# Minibinder variants against a Chitinophagaceae proteic killer suppression protein

The target is the proteic killer suppression protein from Chitinophagaceae.

Target sequence: MEIVFKNQELEDIFRTGKETGKPRYGQVIVKAFVKTVIILKRAPNTMLLTKLRSLHFEALKHDLKGYHSVRVNDQYRLVFKVVKKGLKVRIMVETIEIYSLEDYH

Starting binder sequence: SNNISEEELFDKILAAILKKLGLKAKDWEDGILKLLEARPYATEEGTLRLVKAAYDVMKEEGVSEKRKVDNLYMFFGLTPEYAKELIAEYDANN

Predicted starting complex, target first:
């Protein structure tokens, strides 16, 4: 899928593989985050994500209605919107707009 | 005509795709991840060979056109129009 970051900190972390300045997440979480975004980027669509049960792809409720999440690990989830884009020559293109990486306890 | 479960059909399609790629998987999630790792290197012709392998499974199982279209979207992102075109072409060549 196409990936768009709505969070500059997360975009910088994804592009470099490292946190800038004072660590917020730590290297273990950063590596898991990068790996998760790569899975999203490689997936053809969100329908296939439902088959990766360990990913826990789900629609969020209440104050996050309209957002989805996947788990990065047992503590953090990636929060994003799914935006359907137009066609690219016989392919349906979905876009993932990444908003936050948060502790979901 | 659509007796196979979505989960069993998915497993059979994934197994057929991995076989065409010469890949083995420890489990079905490992298989999906290996498929996703292989996608960036696939040519259009290579992708159509995988589409044909998925179609062959679905034809053998006797699933509806709707399920064929839905699975070709799930695995390959094909539009319904293109999926129907390929299905019709493959049906005519059997």
């Amino acid at each position: 899928m196409e990936i768009v970051f709505k969070n500059q900190e997360l975009e910088d972390i994804f592009r470099t593989g490292k946190e800038t300045g004072k660590p917020r997440y730590g290297q273990v979480i950063v590596k898991a985050f990068v790996k998760t975004v790569i899975i999203l980027k490689r997936a053809p669509n969100t329908m296939l994500l439902t088959k990766l049960r360990s990913l826990h792809f789900e629609a969020l409720k209440h104050d996050l209605k309209g957002y989805h999440s996947v788990r990065v690990n047992d503590q953090y989830r990636l929060v994003f919107k799914v935006v359907k884009k137009g066609l690219k020559v016989r392919i349906m293109v979905e876009t993932i707009e990444i908003y936050s990486l948060e502790d979901y306890h | 005509s659509n007796n196979i479960s979505e989960e069993e059909l998915f497993d059979k399609i994934l197994a057929a795709i991995l076989k065409k790629l010469g890949l083995k998987a420890k489990d079905w999630e490992d298989g999906i991840l290996k498929l996703l790792e292989a996608r960036p290197y696939a040519t259009e012709e290579g992708t159509l060979r995988l589409v044909k392998a998925a179609y062959d499974v679905m034809k053998e199982e006797g699933v509806s056109e709707k399920r064929k279209v839905d699975n070709l979207y799930m695995f390959f992102g094909l539009t319904p129009e293109y999926a129907k075109e390929l299905i019709a072409e493959y049906d005519a060549n059997n």

Structures and outcomes alike are computed, with each effect judged from a modelled interface and nothing measured in a lab.

## Round 1: E29V

E29, on the binder's helix 2, lies against target L52 and hydrogen-bonds to the S54 side chain and the backbone of R53 and S54. With valine here, the design is predicted to bind worse. V29 only grazes target K51 and L52, and losing the hydrogen bonds is the likely cost. The starting design remains the incumbent.

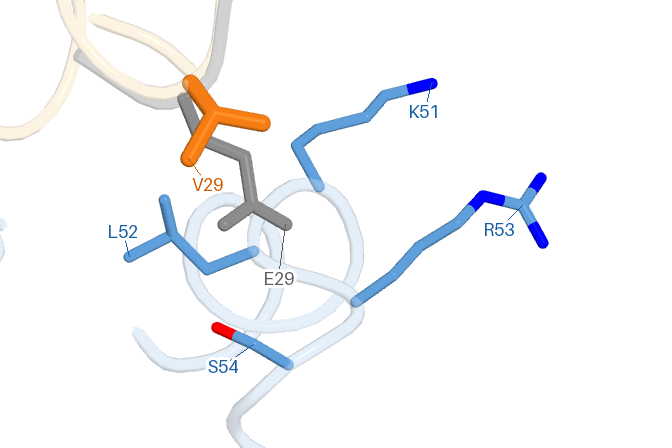
E29V, with the old side chain in gray, the new one in orange, and target K51, L52, R53 and S54 in blue. The close-ups each come from a single predicted structure, whose polar contacts are dashed; the description keeps to bonds found in a majority of the models.

## Round 2: L36W and Y82E

L36 on helix 2 touches target R42 and A43, while Y82 on helix 5 rests against target R90. Together the replacements are predicted to impair binding severely. W36 reaches further, to target P44, L48, L49 and L52, and E82 forms a salt bridge with R90. However, binder E29 loses its bond to target R53 and binder M74 leaves target K51, so the bulky indole may be displacing its neighbours.

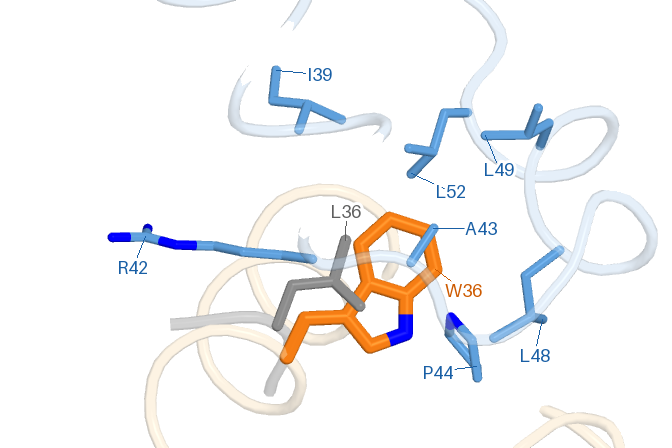
L36W among target R42, A43, P44, L48, L49 and L52.

## Round 3: R39W and G77F

R39 on helix 2 contacts target P44, and G77, in a binder loop, pairs backbone to backbone with target M92. By the model, this variant is far less likely to bind. It cannot be placed reliably on the target. The loop may lack room for a ring, though either replacement could be responsible.

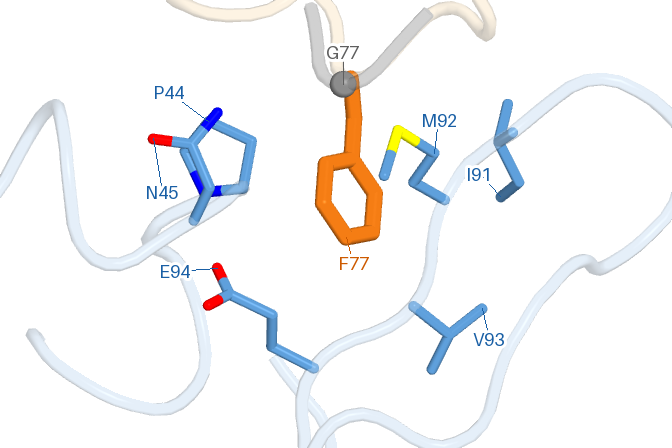
G77F with target P44, N45, I91 and M92.

## Round 4: M74Q

M74 on helix 4 lies against target M47, L48 and K51, its backbone hydrogen-bonded to N45. Predicted binding is essentially unchanged, and methionine stays. Q74 still touches M47 and L48 and bonds to the M47 backbone, while binder P40 meets target R42. These gains may offset the lost N45 and K51 contacts.

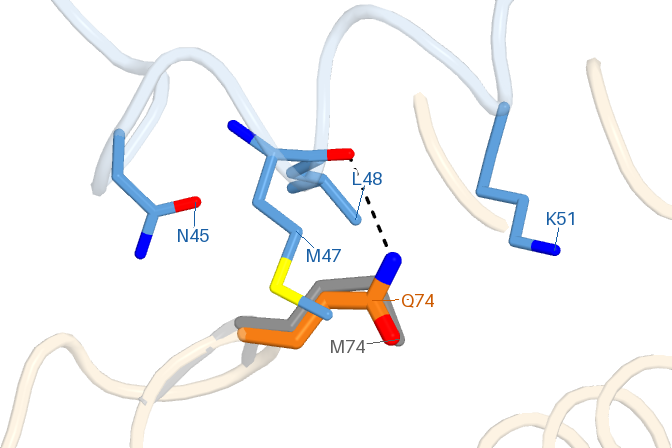
M74Q beside target N45, M47, L48 and K51.

## Round 5: Y73F

Y73 on helix 4 sets its ring against target N45, M47 and M92 and hydrogen-bonds to E94. Phenylalanine is predicted to bind about as well and is not adopted. The ring contacts and a backbone bond to N45 survive, suggesting that the hydroxyl's bond to E94 adds little.

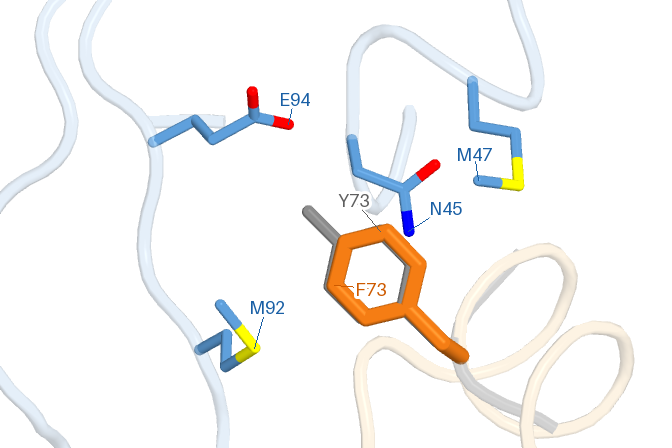
Y73F with target N45, M47, M92 and E94.

## Round 6: F10D and M74R

F10 on helix 1 and M74 on helix 4 both cover target L48 and K51. The pair is predicted to impair binding. D10 makes a salt bridge with K51 but leaves L48, and R74 brings a positive charge close to the same lysine. Lost hydrophobic cover and charge repulsion are both plausible causes.

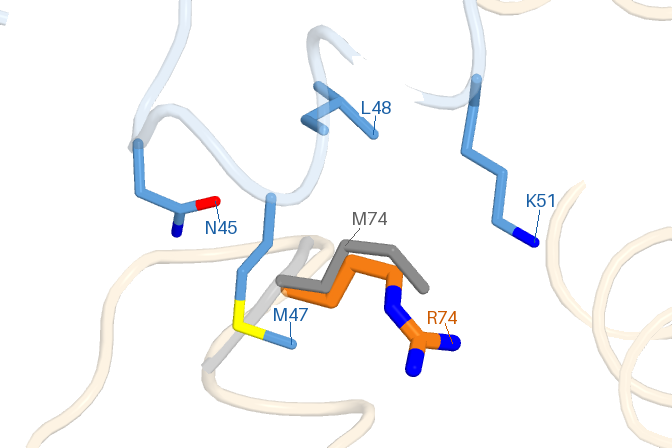
M74R near target N45, M47, L48 and K51.

## Round 7: T79I

T79, in the loop before helix 5, touches target R90, I91 and M92 and shares a backbone hydrogen bond with R90. The model makes the isoleucine variant less likely to bind. I79 keeps all of this and adds target L87, while binder E85 gains a salt bridge to R90, so the contacts do not explain the decline.

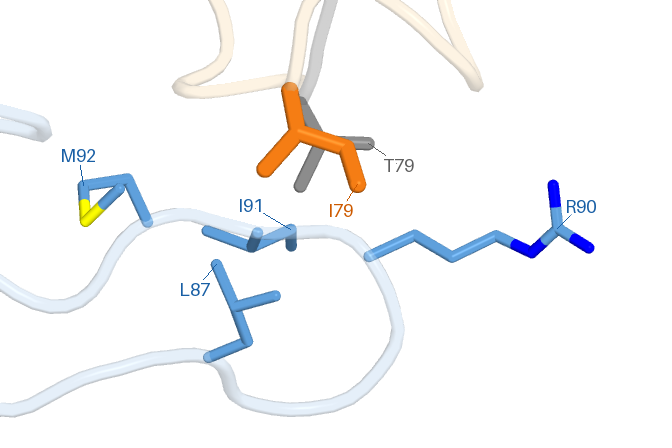
T79I against target L87, R90, I91 and M92.

## Round 8: I32Q and L36F

On helix 2, I32 sits among target L48, K51 and L52, and L36 meets target R42 and A43. This variant is predicted to bind much worse, and no dependable arrangement of the complex emerges. A polar amide on a hydrophobic patch, an oversized ring a turn away, or both could be the cause.

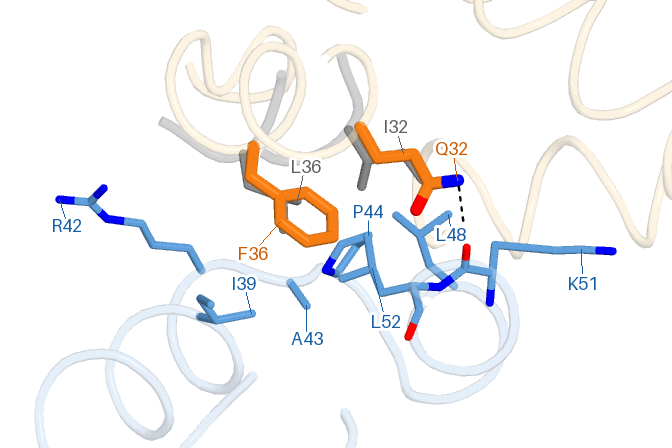
I32Q and L36F with target R42, A43, L48, K51 and L52.

## Round 9: E29V and R39F

Binder E29 hydrogen-bonds to target R53 and S54, and binder R39 leans on target P44. Predicted binding is far worse than the incumbent's. V29 only brushes target L52, F39 finds no lasting partner, and binder L33 comes off L52. The drop exceeds that for E29V alone, perhaps because helix 2 is now loosened at both ends.

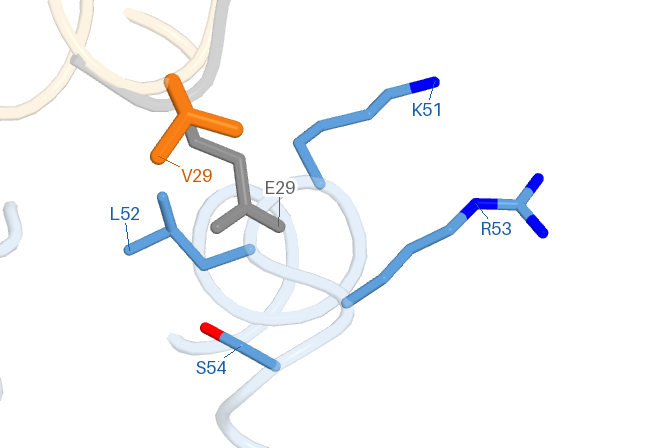
E29V beside target K51, L52, R53 and S54.

## Round 10: R39L

Here binder R39, which contacts target P44, is replaced alone. By the model, binding is about as likely as before, and arginine is retained. L39 makes no persistent contact with the target, so the P44 contact seems dispensable while the rest of the helix is intact.

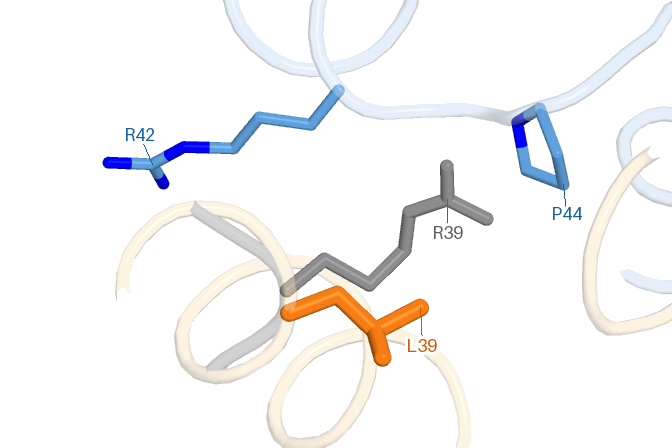
R39L with target R42 and P44.

## Round 11: E29D

This replacement shortens the binder carboxylate that bonds to target R53 and S54. It is predicted to improve binding, and the variant becomes the incumbent. D29 keeps the hydrogen bonds and now lies against R53 as well as L52, although binder T79 slips off target M92. The shorter side chain probably holds the same bonds with less flexibility to give up.

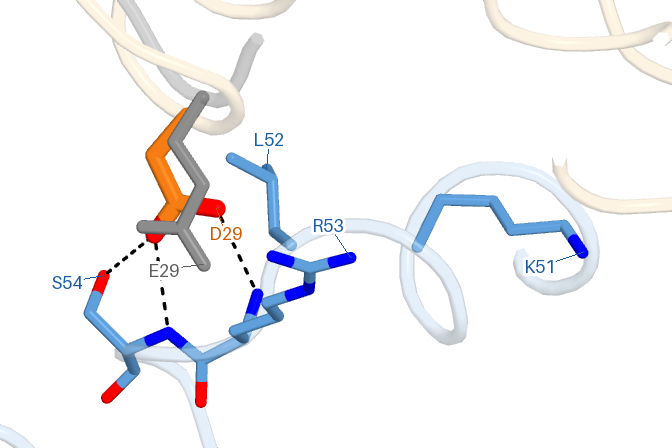
E29D next to target K51, L52, R53 and S54.

## Round 12: F10L and D70E

Binder F10 covers target L48 and K51, while D70 on helix 4 just reaches target M47. The combination is predicted to bind worse. L10 keeps only K51, binder I32 loses that lysine, and binder W28 shifts onto it from target R53. E70 remains marginal, so the missing aromatic ring is the likelier cause, though it is not tested alone.

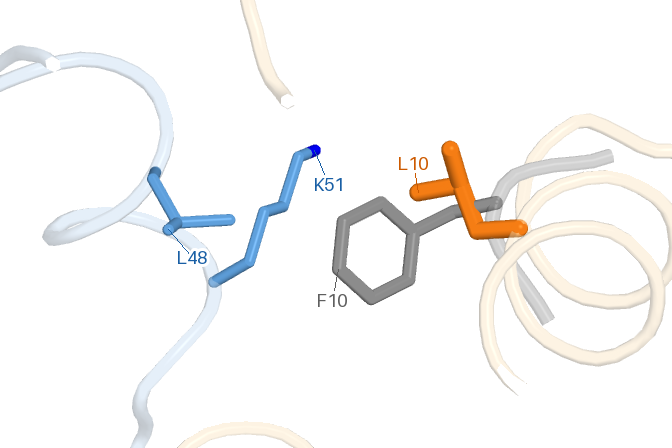
F10L with target L48 and K51.

## Round 13: D70K

The charge is reversed at binder D70, which skims target M47. The model sees no real change in binding, so the incumbent stands. K70 settles against M47, presumably through its aliphatic stem, and binder T79 regains target M92, apparently to little effect.

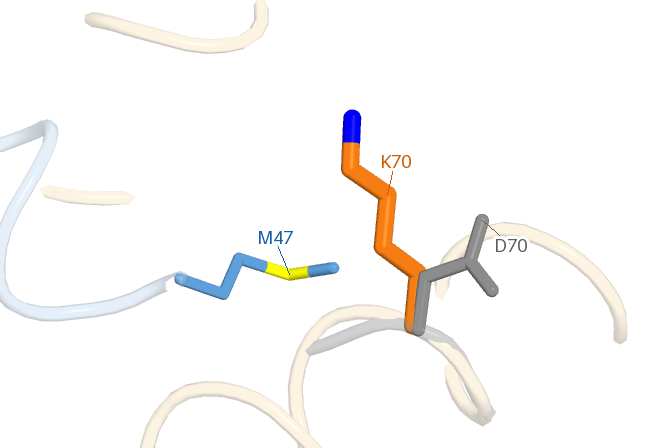
D70K beside target M47.

## Round 14: L35Y and D70K

L35 on helix 2 has no stable contact with the target, and binder D70 only skims target M47. Together these replacements are predicted to improve binding, and both are carried forward. Y35 reaches target L48, and K70 again lies on M47. Since D70K alone is neutral, the gain probably comes from the tyrosine's added hydrophobic cover, possibly in cooperation with the lysine.

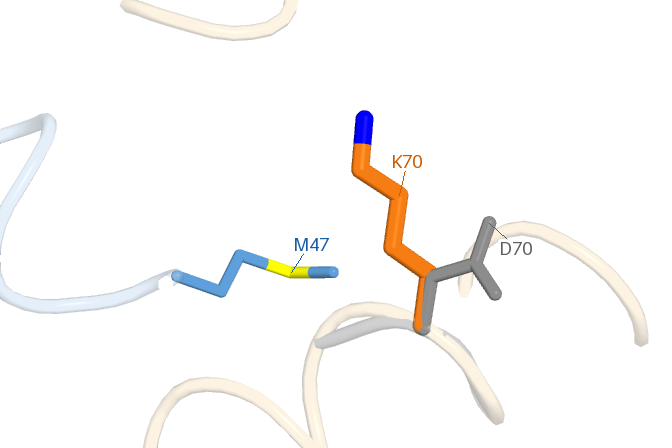
D70K with target M47.

## Round 15: E6Q and L36R

E6 on helix 1 grazes target K51, and binder L36 sits against target R42 and A43. The variant is much less likely to bind, by the model. Q6 stays peripheral, while R36 touches target P44 and L48 and bonds to the R42 backbone. Binder R39 loses its own hold on that backbone and on P44, although binder E37 gains a salt bridge to R42. A long, charged side chain in leucine's hydrophobic seat is the likelier problem.

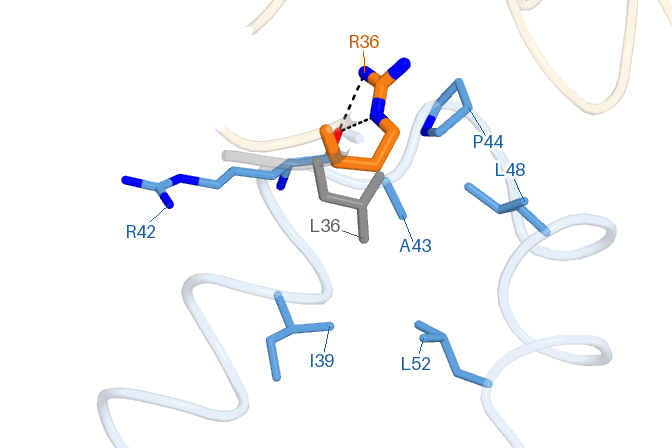
L36R among target R42, A43, P44 and L48.

## Round 16: G77Y

Binder G77, whose backbone pairs with target M92, is now replaced alone. Tyrosine is predicted to impair binding heavily. Y77 keeps the bond and adds contacts with target P44 and I91, so the contacts offer no explanation. The loop may need glycine's small size or backbone freedom, which would also fit round 3.

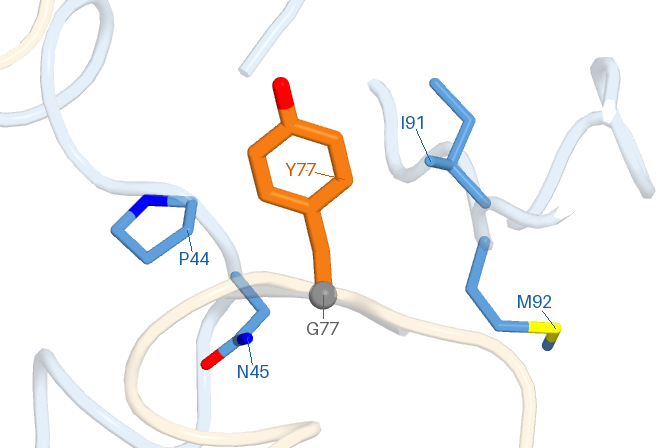
G77Y with target P44, N45, I91 and M92.

## Round 17: D29H

Binder D29 hydrogen-bonds to the backbone of target R53 and S54 and to the S54 side chain. With histidine, the design is predicted to bind worse. H29 retains target L52 and the serine side-chain bond but loses the backbone bonds. Like valine, it presumably cannot match a carboxylate as a partner for backbone amides.

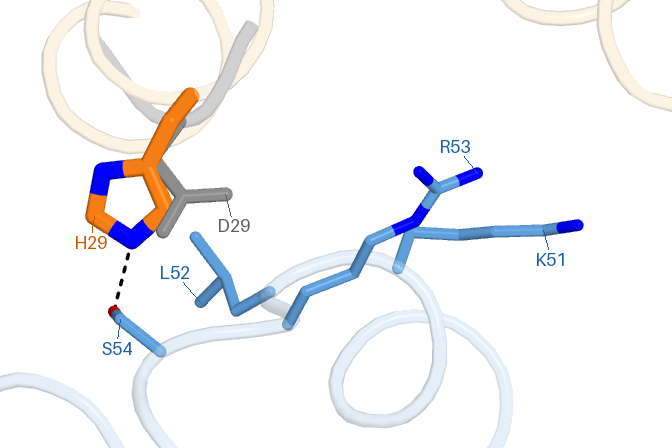
D29H beside target K51, L52, R53 and S54.

## Round 18: P40W and P80M

P40 on helix 2 touches target R42, and P80 on helix 5 brushes target M92. By the model this variant is more likely to bind, and it becomes the incumbent. W40 spans target K41 and R42, while M80 has no lasting contact. Binder E37 gains a salt bridge to R42, and binder Y35 leaves target L48. The indole lying along the basic side chains may help, as may removing prolines from helices, but the effects cannot be separated.

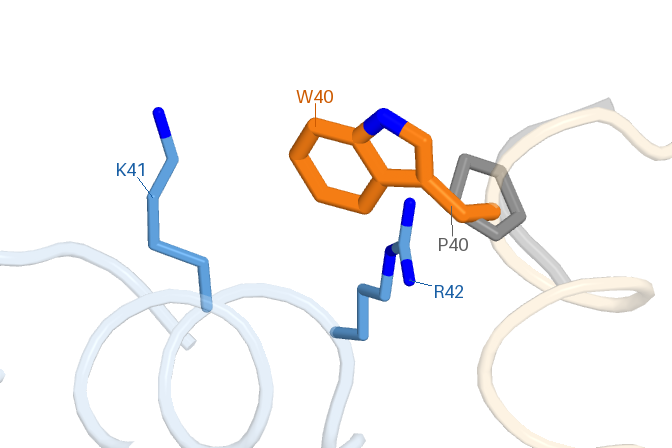
P40W against target K41 and R42.

## Round 19: R39K and T79D

Binder R39 touches target P44 and bonds to the R42 backbone, while binder T79 nestles among target L87, R90, I91 and M92. The replacements are predicted to impair binding, and neither is kept. K39 disengages, and D79 loses I91 while keeping its backbone bond to R90. Either loss may outweigh a new salt bridge from binder E85 to R90.

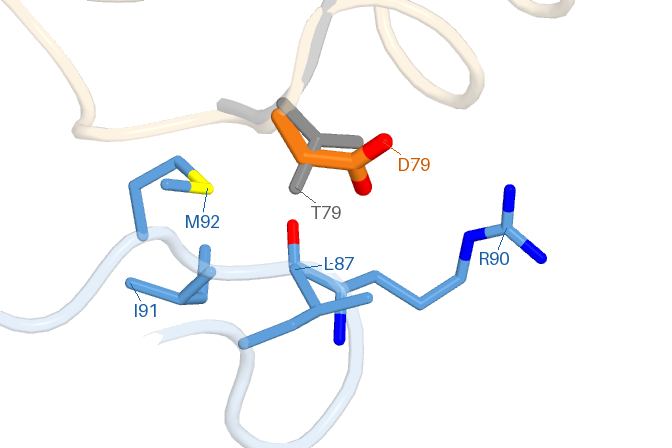
T79D with target L87, R90, I91 and M92.

## The resulting design: E29D, L35Y, P40W, D70K and P80M

The best design is the incumbent from round 18, which is predicted to bind far better than the start and has a confidently modelled interface.

Final binder sequence: SNNISEEELFDKILAAILKKLGLKAKDWDDGILKYLEARWYATEEGTLRLVKAAYDVMKEEGVSEKRKVKNLYMFFGLTMEYAKELIAEYDANN

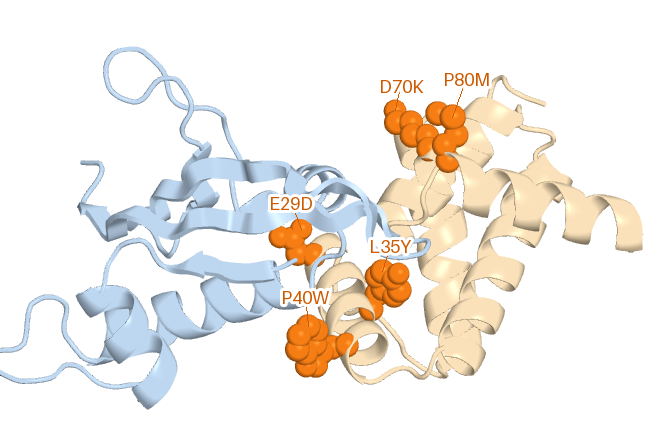
The whole complex, with the target pale blue, the binder pale orange and side chains that differ from the start as orange spheres.

## What this target wants from a binder

The predictions favor hydrophobic cover over target L48, K51 and L52, supplied by binder F10, I32, L33 and M74, with leucine beside them at 36. They prefer a short carboxylate at binder position 29, facing the backbone of target R53 and S54. In the binder loop that pairs with target R90 and M92, they favor glycine at 77 and threonine at 79. At the rim, binder Y35 with K70 and W40 with M80 are favored as pairs. Phenylalanine at 73, glutamine at 74 and leucine at 39 are each tolerated in the starting design.

The predictions argue against losing the carboxylate at 29 or putting a ring at 77. Every variant that enlarges L36, shrinks F10 or makes I32 polar also fares worse, though each carries a second replacement. Extra contacts and salt bridges alone are a poor guide, since several variants gain them and are still predicted to bind worse.